The target is the bacterial protein TonB.

Target sequence: MKALKVLLVFGFTYLLSGSLFSADKGYLEDGTTVVEVARVSFPAPEFPRRALRLGVEGTVRLEFDIAADGSVLDPYVVESNPPGVFDRNAIKAVRKALYEPPTYNGASVKVNNVQIDLTFKLD

Starting nanobody, numbered sequentially along the chain: QVQLVETGGGLVQAGGSLRLSCVASGGTDRISILGWFRQAPGKERDFVAGIIPVFDAIYYQDSVKGRFTISRDNAKNTVYLQMNSLKPEDTAVYYCKAYVEDSDDPDGVYDVWGRGTLVTVSS

The predicted pose of the binder on its target:
């Protein structure tokens, strides 16, 4: 699809022209060696309908592991504000996130304890 | 619900070639990552190669780049691993793996592993 491929190229250029893109990070099994991980796909979380109607915004901090094939393992909410409002939608989104298979010194690795913040904002 | 069956393993001399096949059945449209891991004797299971179907994005561990090729036949729900220029260190049980969105829980995902197929590369 020519139009879809143009949008993907534009999206890639969008990353180059936007704000500084913080890499997601985690650790090797030693708990101290930092490994950067790159997102391939991260679906936008669904906004909860009641929060949308009430105009409520918030944040969720998630922690999870990334398997050597780039799949997400064992996500959970570390903290959220307001508590409980966005948690389920944040977990749903991260379960469907896909990462480039992580590497360290040329070897495929599992990456542990990746933390990210998801922000739920209204336009 | 998704099931994976590997075939094509065997004994081959160094420098030789093998093609592994993995046939997927049951809900294959929900597979987010499909690929290969291997486990050498006394070692942990290592990532070898993977595909993210929606983007047709392909990844290889560095030690197999240029020698191994992963590919799909969507009509047959089959992923292949063409292994060329085989070395004794490629000796392992090769596992097909899928990362799958759960049809019974649209917020959930699960891993599926095949039973494995043994590849032995003699020097």
């Amino acid at each position: 699809m020519k139009a879809l491929k143009v949008l993907l190229v534009f999206g890639f250029t969008y990353l180059l022209s936007g704000s500084l893109f913080s890499a997601d990070k985690g650790y090797l099994e030693d708990g101290t060696t930092v490994v950067e991980v790159a997102r391939v796909s991260f679906p936008a979380p669904e906004f909860p309908r009641r929060a949308l109607r009430l105009g409520v915004e918030g944040t969720v901090r998630l922690e999870f592991d990334i398997a050597a094939d780039g799949s997400v393992l064992d996500p959970y909410v570390v903290e959220s504000n307001p508590p409980g409002v966005f948690d389920r939608n944040a977990i749903k989104a991260v379960r469907k996130a896909l990462y480039e298979p992580p590497t360290y010194n040329g070897a495929s690795v599992k990456v542990n304890n990746v933390q990210i913040d998801l922000t739920f904002k209204l336009d | 619900q998704v099931q994976l069956v590997e075939t094509g393993g065997g004994l081959v001399q160094a420098g030789g070639s093998l093609r592994l096949s993995c046939v997927a059945s049951g809900g294959t449209d929900r597979i987010s990552i499909l690929g290969w891991f291997r486990q050498a004797p006394g070692k942990e299971r290592d990532f070898v190669a993977g595909i993210i179907p929606v983007f047709d994005a392909i990844y290889y561990q560095d030690s197999v780049k240029g020698r191994f090729t992963i590919s799909r036949d969507n009509a047959k729900n089959t992923v292949y691993l063409q292994m060329n220029s085989l070395k004794p260190e490629d000796t392992a049980v090769y596992y097909c793996k899928a990362y799958v969105e759960d049809s019974d829980d649209p917020d959930g995902v699960y891993d599926v592993w095949g039973r494995g197929t043994l590849v032995t590369v003699s020097s």

Nothing here is measured in a lab: the structures and the effect of every edit are computed predictions.

## Variant 1

Is the F55->S/V109->E variant expected to bind TonB more tightly than the starting nanobody?

Prediction: No, binding is far weaker, so the starting design is the current lead. Its F55, in CDR2, rests against TonB V40 and S41, while its V109, in CDR3, lies against TonB R95. The variant cannot be placed reliably, perhaps because both edits remove nonpolar contact surface.

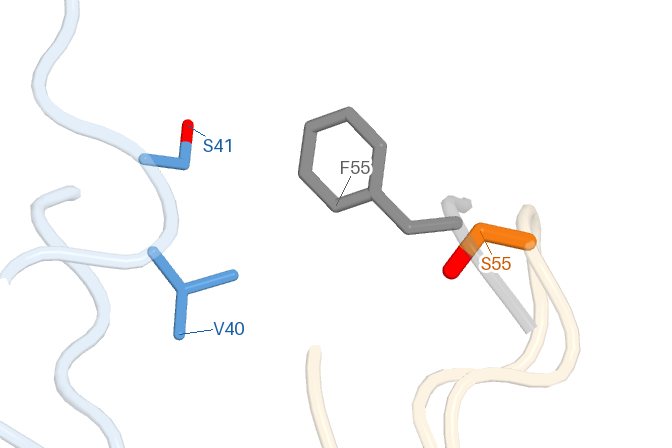
F55->S overlaid on the earlier pose near TonB V40 and S41, with the old side chain gray, the new one orange and target residues blue. In every panel, a dashed line is a polar contact in that particular model; the discussion ignores those that don't recur across predictions.

## Variant 2

If we make Y99->R/V109->Y, do we lose predicted affinity?

Prediction: Yes, it falls sharply, and the lead stays. The lead's Y99, in CDR3, touches TonB S71 and L98 and hydrogen-bonds to the target backbone at V72 and R95. No dependable binding mode emerges. A tyrosine replacing the compact V109 might crowd TonB R95, but neither edit can be blamed alone.

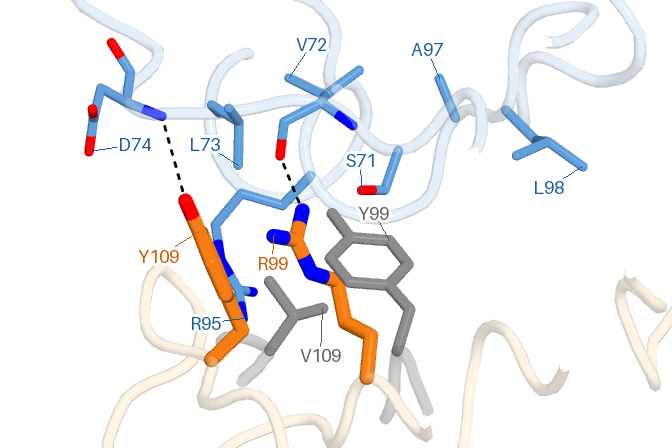
Y99->R/V109->Y with TonB S71, V72, R95 and L98.

## Variant 3

Is Y59->E/D107->E favourable or unfavourable for modelled binding?

Prediction: Strongly unfavourable, and neither edit is kept. In the lead, Y59 of CDR2 lies against TonB E100 and P101, while D107 of CDR3 forms salt bridges with TonB R88 and K92. The variant's placement is uncertain, though an acid at position 59 would plausibly lose the ring's packing and repel TonB E100.

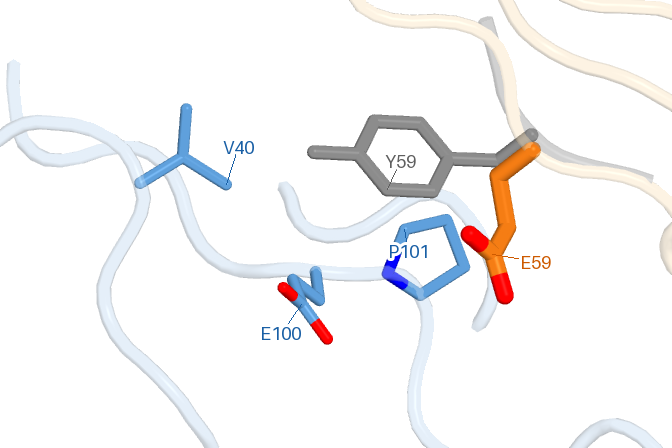
Y59->E overlaid on the earlier pose beside TonB V40, E100 and P101.

## Variant 4

How does K97->F/D107->E fare against the target compared with the current lead?

Prediction: It fares far worse and is dropped. The binder's K97, in CDR3, makes a salt bridge with TonB D69 and a hydrogen bond to TonB S71. A phenylalanine side chain can supply neither, and lengthening D107 could disturb its own charge pairing. Without a trustworthy pose, both explanations remain inferences.

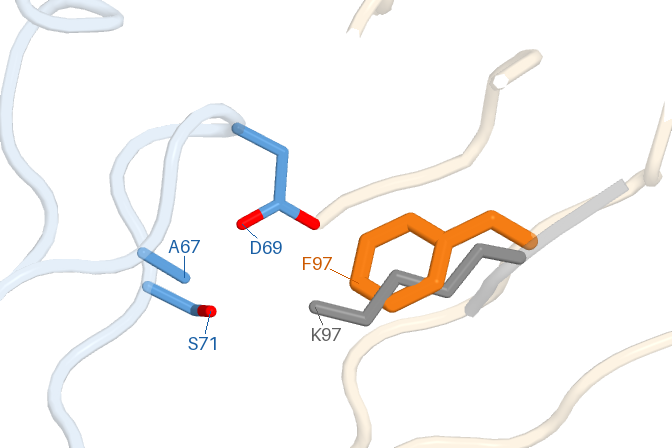
K97->F superimposed on the earlier pose near TonB A67, D69 and S71.

## Variant 5

Is I33->H/Y59->R predicted to bind more tightly than the current lead?

Prediction: No, binding is much weaker, and the lead stands. Its I33, in CDR1, nestles against TonB D69, G70, S71 and L98, and its Y59 covers TonB E100 and P101. The variant finds no convincing fit. Arginine might seem a natural partner for that glutamate, but these sites may depend more on packing than on charge.

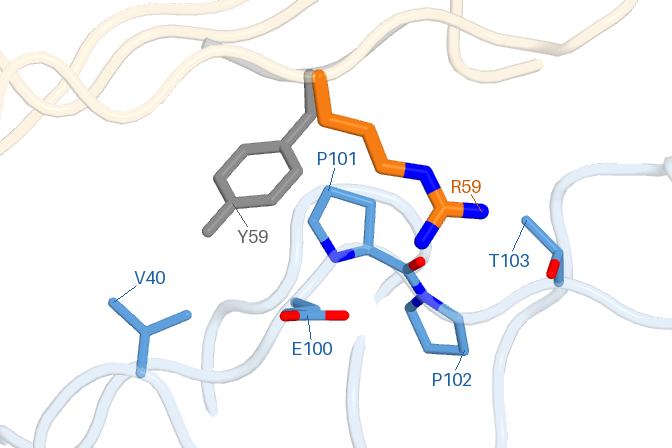
Y59->R overlaid on the earlier pose near TonB V40, E100 and P101.

## Variant 6

If we make Y99->D/V109->D, do we lose computed affinity?

Prediction: Yes, it drops steeply, and the pair is discarded. The lead's Y99 reaches the TonB backbone, and its V109 leans on TonB R95. No reliable complex shows what replaces these contacts. Aspartate is probably too short for the first job and poorly suited to packing in the second, despite the positive charge nearby.

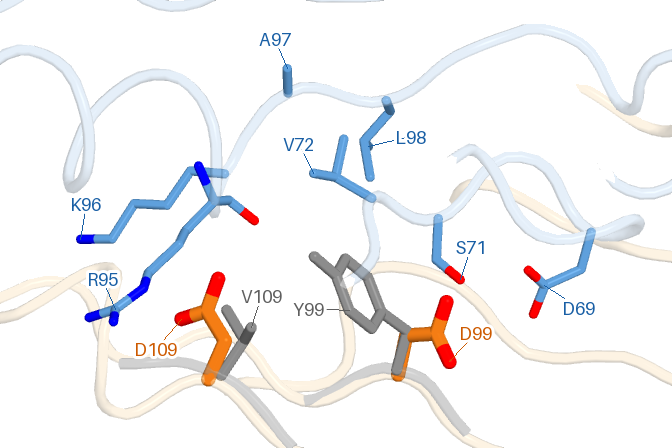
Y99->D/V109->D overlaid on the earlier pose with TonB S71, V72, R95 and L98.

## Variant 7

Is K97->I/E101->D favourable or unfavourable for predicted binding?

Prediction: Very unfavourable, so the lead is unchanged. Isoleucine cannot reproduce the bonds from the binder's K97 to TonB D69 and S71, and shortening E101 in CDR3 may loosen its contact with TonB K96. The pose is unresolved, but leaving the target's aspartate without its positive partner is a plausible cost.

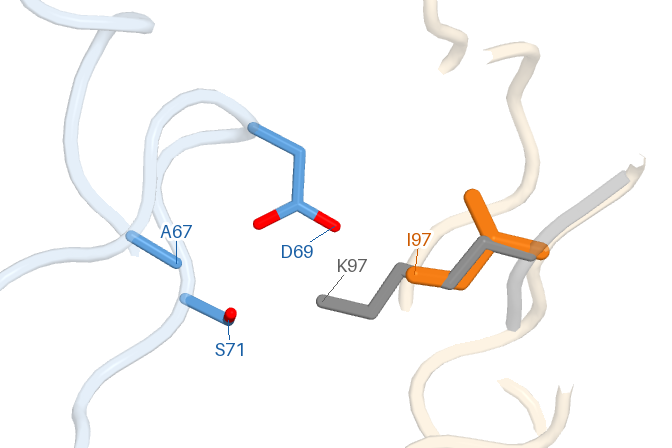
K97->I superimposed on the earlier pose beside TonB A67, D69 and S71.

## Variant 8

How does Y99->F/P106->K compare with the current lead?

Prediction: It fares about equally and is not adopted. F99 still touches TonB S71 and L98 but, lacking the hydroxyl, loses the hydrogen bonds to the target backbone. In CDR3, K106 preserves proline's backbone hydrogen bond to TonB K96. The lost bonds seem dispensable here, unless the lysine compensates for them.

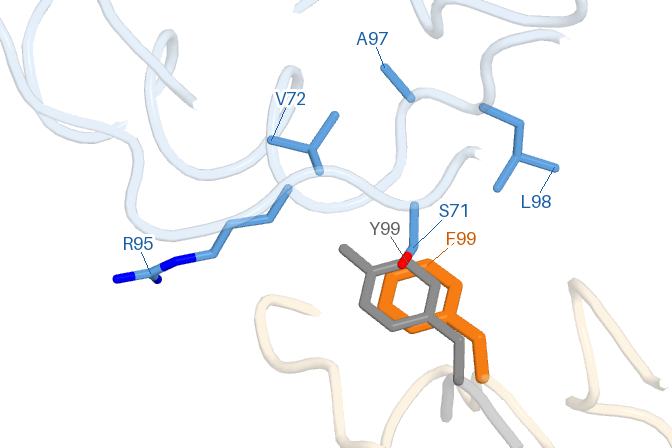
Y99->F with TonB S71, V72, R95 and L98.

## Variant 9

Is I52->Y/D107->E expected to hold TonB more tightly than the current lead does?

Prediction: No, binding is far weaker, and the lead remains. In CDR2, I52 sits against TonB V40 and L98, whereas the bulkier tyrosine meets TonB D69 and P101 instead. E107 pairs with TonB R95 in place of R88 and K92. Either the disturbed hydrophobic patch or the shifted salt bridges could be responsible.

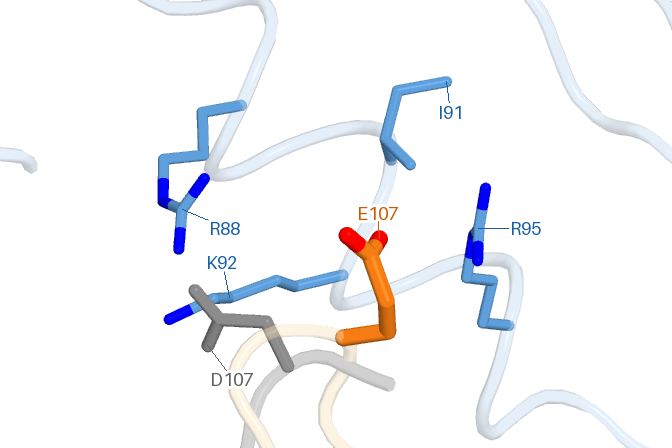
D107->E with TonB R88, K92 and R95.

## Variant 10

If we make Y99->R/S103->D, do we lose predicted affinity?

Prediction: No, we gain it, and this becomes the current lead. R99 gives up tyrosine's contact with TonB L98 but still touches S71 and bonds to the target backbone at V72 and R95. CDR3 position 103, previously without a steady partner, gains a salt bridge to TonB K96, while the binder's D107 trades TonB R88 for R95 as a charge partner.

Better charge matching along this basic helix may contribute. Since arginine is acceptable at position 99 here, V109->Y becomes the likelier problem in variant 2.

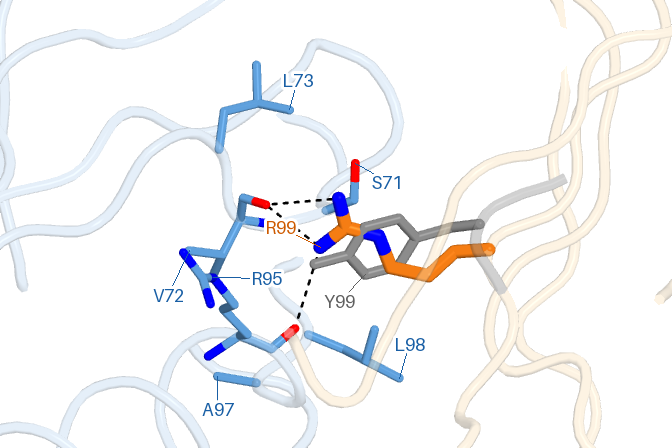
Y99->R with TonB S71, V72, R95 and L98.

## Variant 11

Is Y59->K/K97->R favourable or unfavourable for modelled binding?

Prediction: Heavily unfavourable, and both edits are left behind. The lead's Y59 covers TonB E100 and P101, and its K97 pairs with TonB D69. The variant has no credible pose. Position 97 keeps its charge, so suspicion falls on the missing aromatic ring or on arginine's different shape.

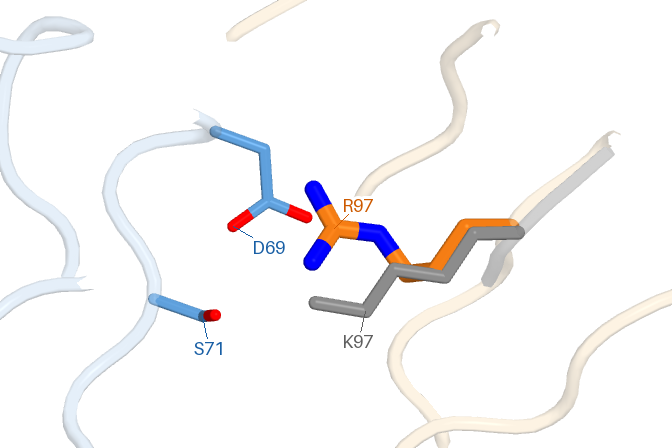
K97->R overlaid on the earlier pose beside TonB D69 and S71.

## Variant 12

How does A57->S/R99->Y fare relative to the current lead?

Prediction: It fares worse, so A57 and R99 stay. CDR2 position 57 has no lasting target contact either way. Tyrosine regains TonB L98 and keeps the bonds to the target backbone, but the binder's I52 loses that same leucine. This hints that R99 helps in its own right, although an indirect effect of serine cannot be excluded.

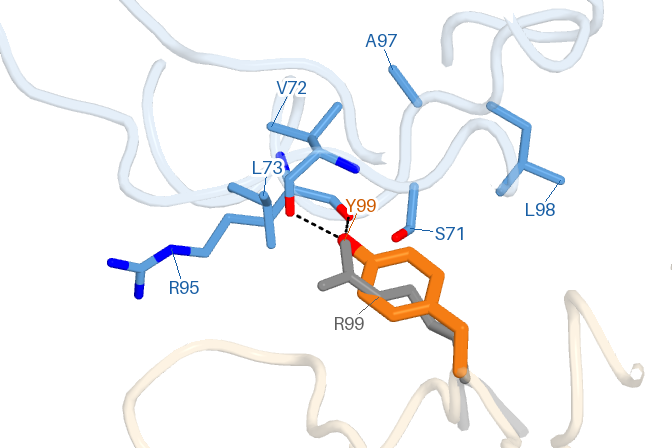
R99->Y with TonB S71, V72, R95 and L98.

## Variant 13

Is I33->L/V100->A predicted to bind more tightly than the current lead?

Prediction: Yes, it binds more tightly and takes over as the lead. L33 touches TonB D69, S71 and L98, just as isoleucine does, and CDR3 position 100 has no steady partner before or after. The binder's S32 eases away from TonB L98. These contacts do not explain the gain; a subtle change in fit or loop shape is possible.

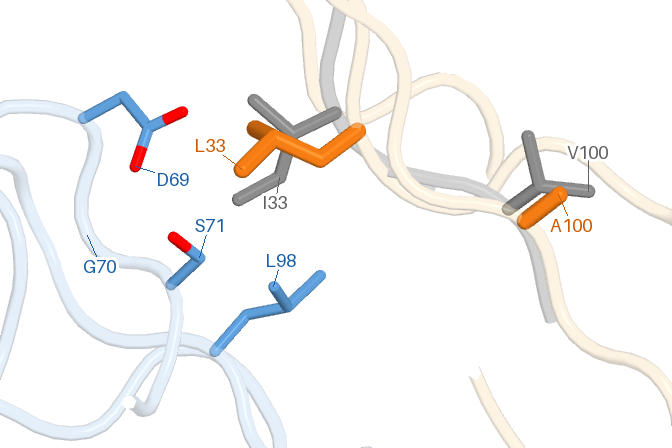
I33->L/V100->A with TonB D69, G70, S71 and L98.

## Variant 14

If we make D107->Y/G108->D, do we lose computed affinity?

Prediction: Yes, it falls, and the lead is retained. Y107 lies along TonB K92, A93 and K96 but gives up aspartate's salt bridge to TonB R95. D108, replacing a glycine with no steady contact, only grazes that arginine. New salt bridges from the binder's E101 and D105 to TonB K96 and K92 apparently do not compensate.

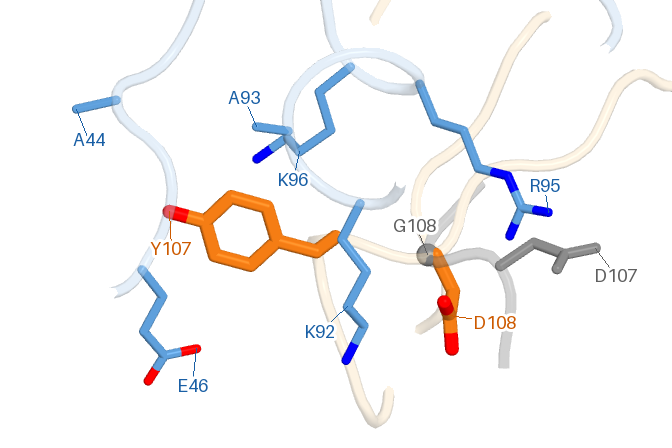
D107->Y/G108->D, with the old binder overlaid on the new pose, near TonB K92, A93, R95 and K96.

## Variant 15

Is K97->R/D107->S favourable or unfavourable for predicted binding?

Prediction: Unfavourable, so neither edit carries forward. R97 keeps the salt bridge to TonB D69 and the hydrogen bond to TonB S71, but loses lysine's close packing against the aspartate. S107 touches TonB R95 without a charge to pair with it. A looser fit, the missing salt bridge or both could account for the decline.

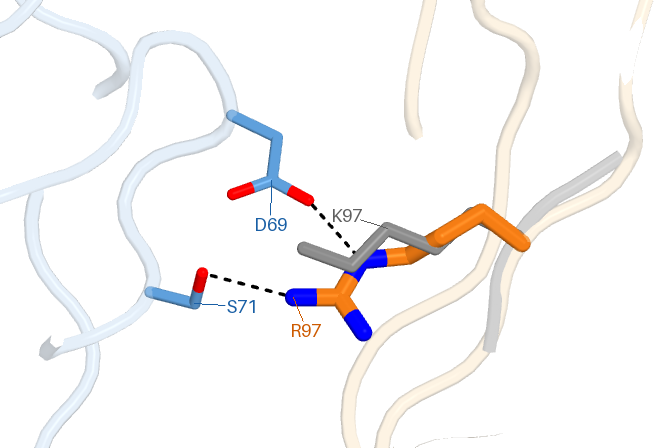
K97->R with TonB D69 and S71.

## Variant 16

How does S32->L/G108->I fare compared with the current lead?

Prediction: About equally, and the lead stays. In CDR1, S32 only brushes TonB L98, and leucine makes similarly faint contact with TonB K96 and L98. Binder position 108 remains without a steady partner. Contacts appear elsewhere, including a salt bridge from the binder's E101 to TonB K96, but bring no evident benefit.

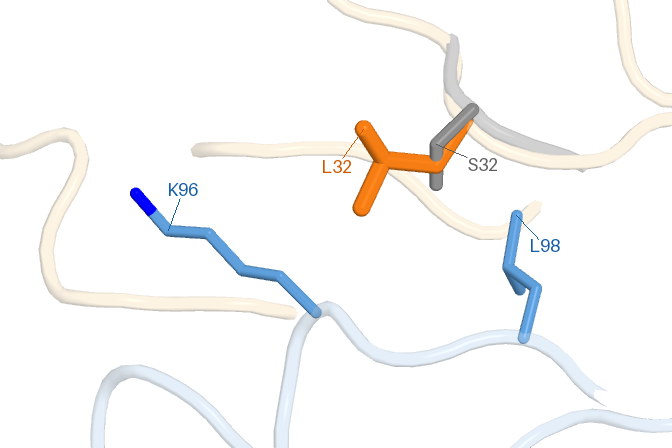
S32->L with TonB K96 and L98.

## Variant 17

Is R30->G/G108->I expected to bind more tightly than the current lead?

Prediction: No, binding is essentially unchanged, and the edits are not kept. Neither position 30 in CDR1 nor position 108 in CDR3 engages TonB consistently, before or after. That probably explains why such large changes in side-chain size are tolerated.

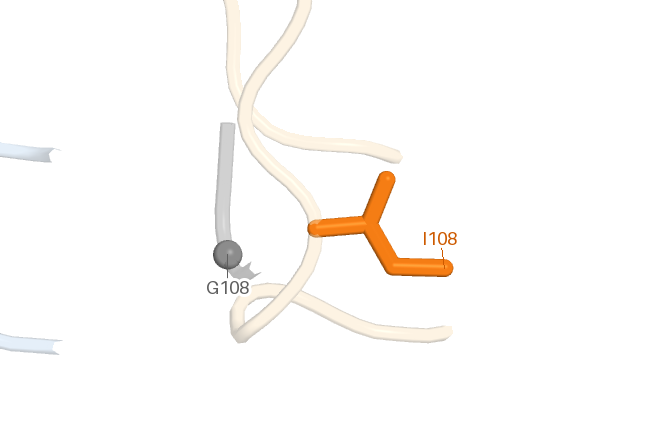
G108->I, with no target residue near enough to be drawn.

## Variant 18

If we make S32->L/I58->T, do we lose predicted affinity?

Prediction: No, it holds about level, and the lead is unchanged. L32 settles against TonB K96, where serine only skims TonB L98, and CDR2 position 58 still has no steady contact. The binder's E101 and D107 gain salt bridges to TonB K96 and K92, while its V109 loses TonB K96. These exchanges may cancel out or simply matter little.

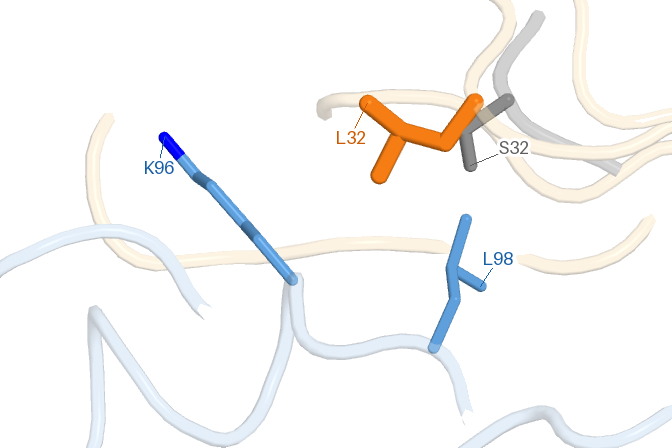
S32->L beside TonB K96 and L98.

## What TonB wants from a binder

The best design overall is variant 13, which carries I33->L/Y99->R/V100->A/S103->D. Its interface is confidently modelled, and it is predicted to bind far better than the starting nanobody.

Final sequence: QVQLVETGGGLVQAGGSLRLSCVASGGTDRISLLGWFRQAPGKERDFVAGIIPVFDAIYYQDSVKGRFTISRDNAKNTVYLQMNSLKPEDTAVYYCKARAEDDDDPDGVYDVWGRGTLVTVSS

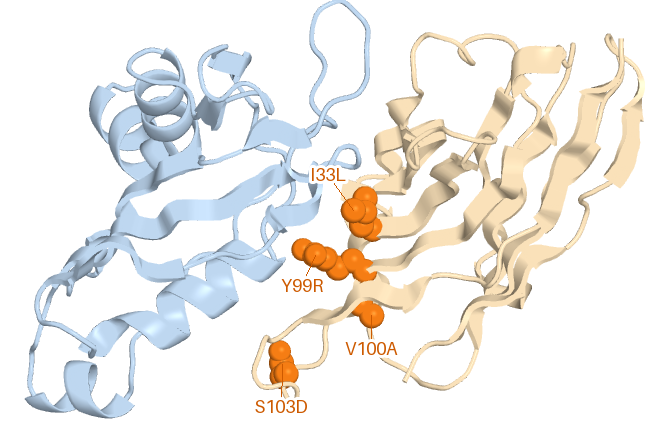
The whole final complex, with TonB pale blue, the binder pale orange and the side chains that differ from the start as orange spheres.

The predictions favour a binder that packs against TonB V40, L98 and P101. That means aliphatic side chains at binder positions 33 and 52 and aromatic rings at 55 and 59. The framework adds F37 and F47 around TonB D69, and D62 against TonB G106, though none of these three is tested.

They also favour well-placed charges in CDR3: lysine at 97 for TonB D69 and S71, arginine at 99 reaching the target backbone at V72 and R95, and aspartate at 107 facing the basic helix at TonB R95. The binder's E101 and compact V109 rest on the same helix. Aspartate at 103 belongs to an improving pair, but its salt bridge is not a steady feature of the final interface.

Because the edits come in pairs, the warnings about single positions are inferences. The predictions argue against replacing the binder's K97, even with arginine, or its D107, even with glutamate. They also discourage removing the rings at 55 and 59, putting tyrosine at 52, and placing an acid or a bulky ring at 109. Positions 30, 32 and 58 appear tolerant, but the edits tried there bring no predicted gain.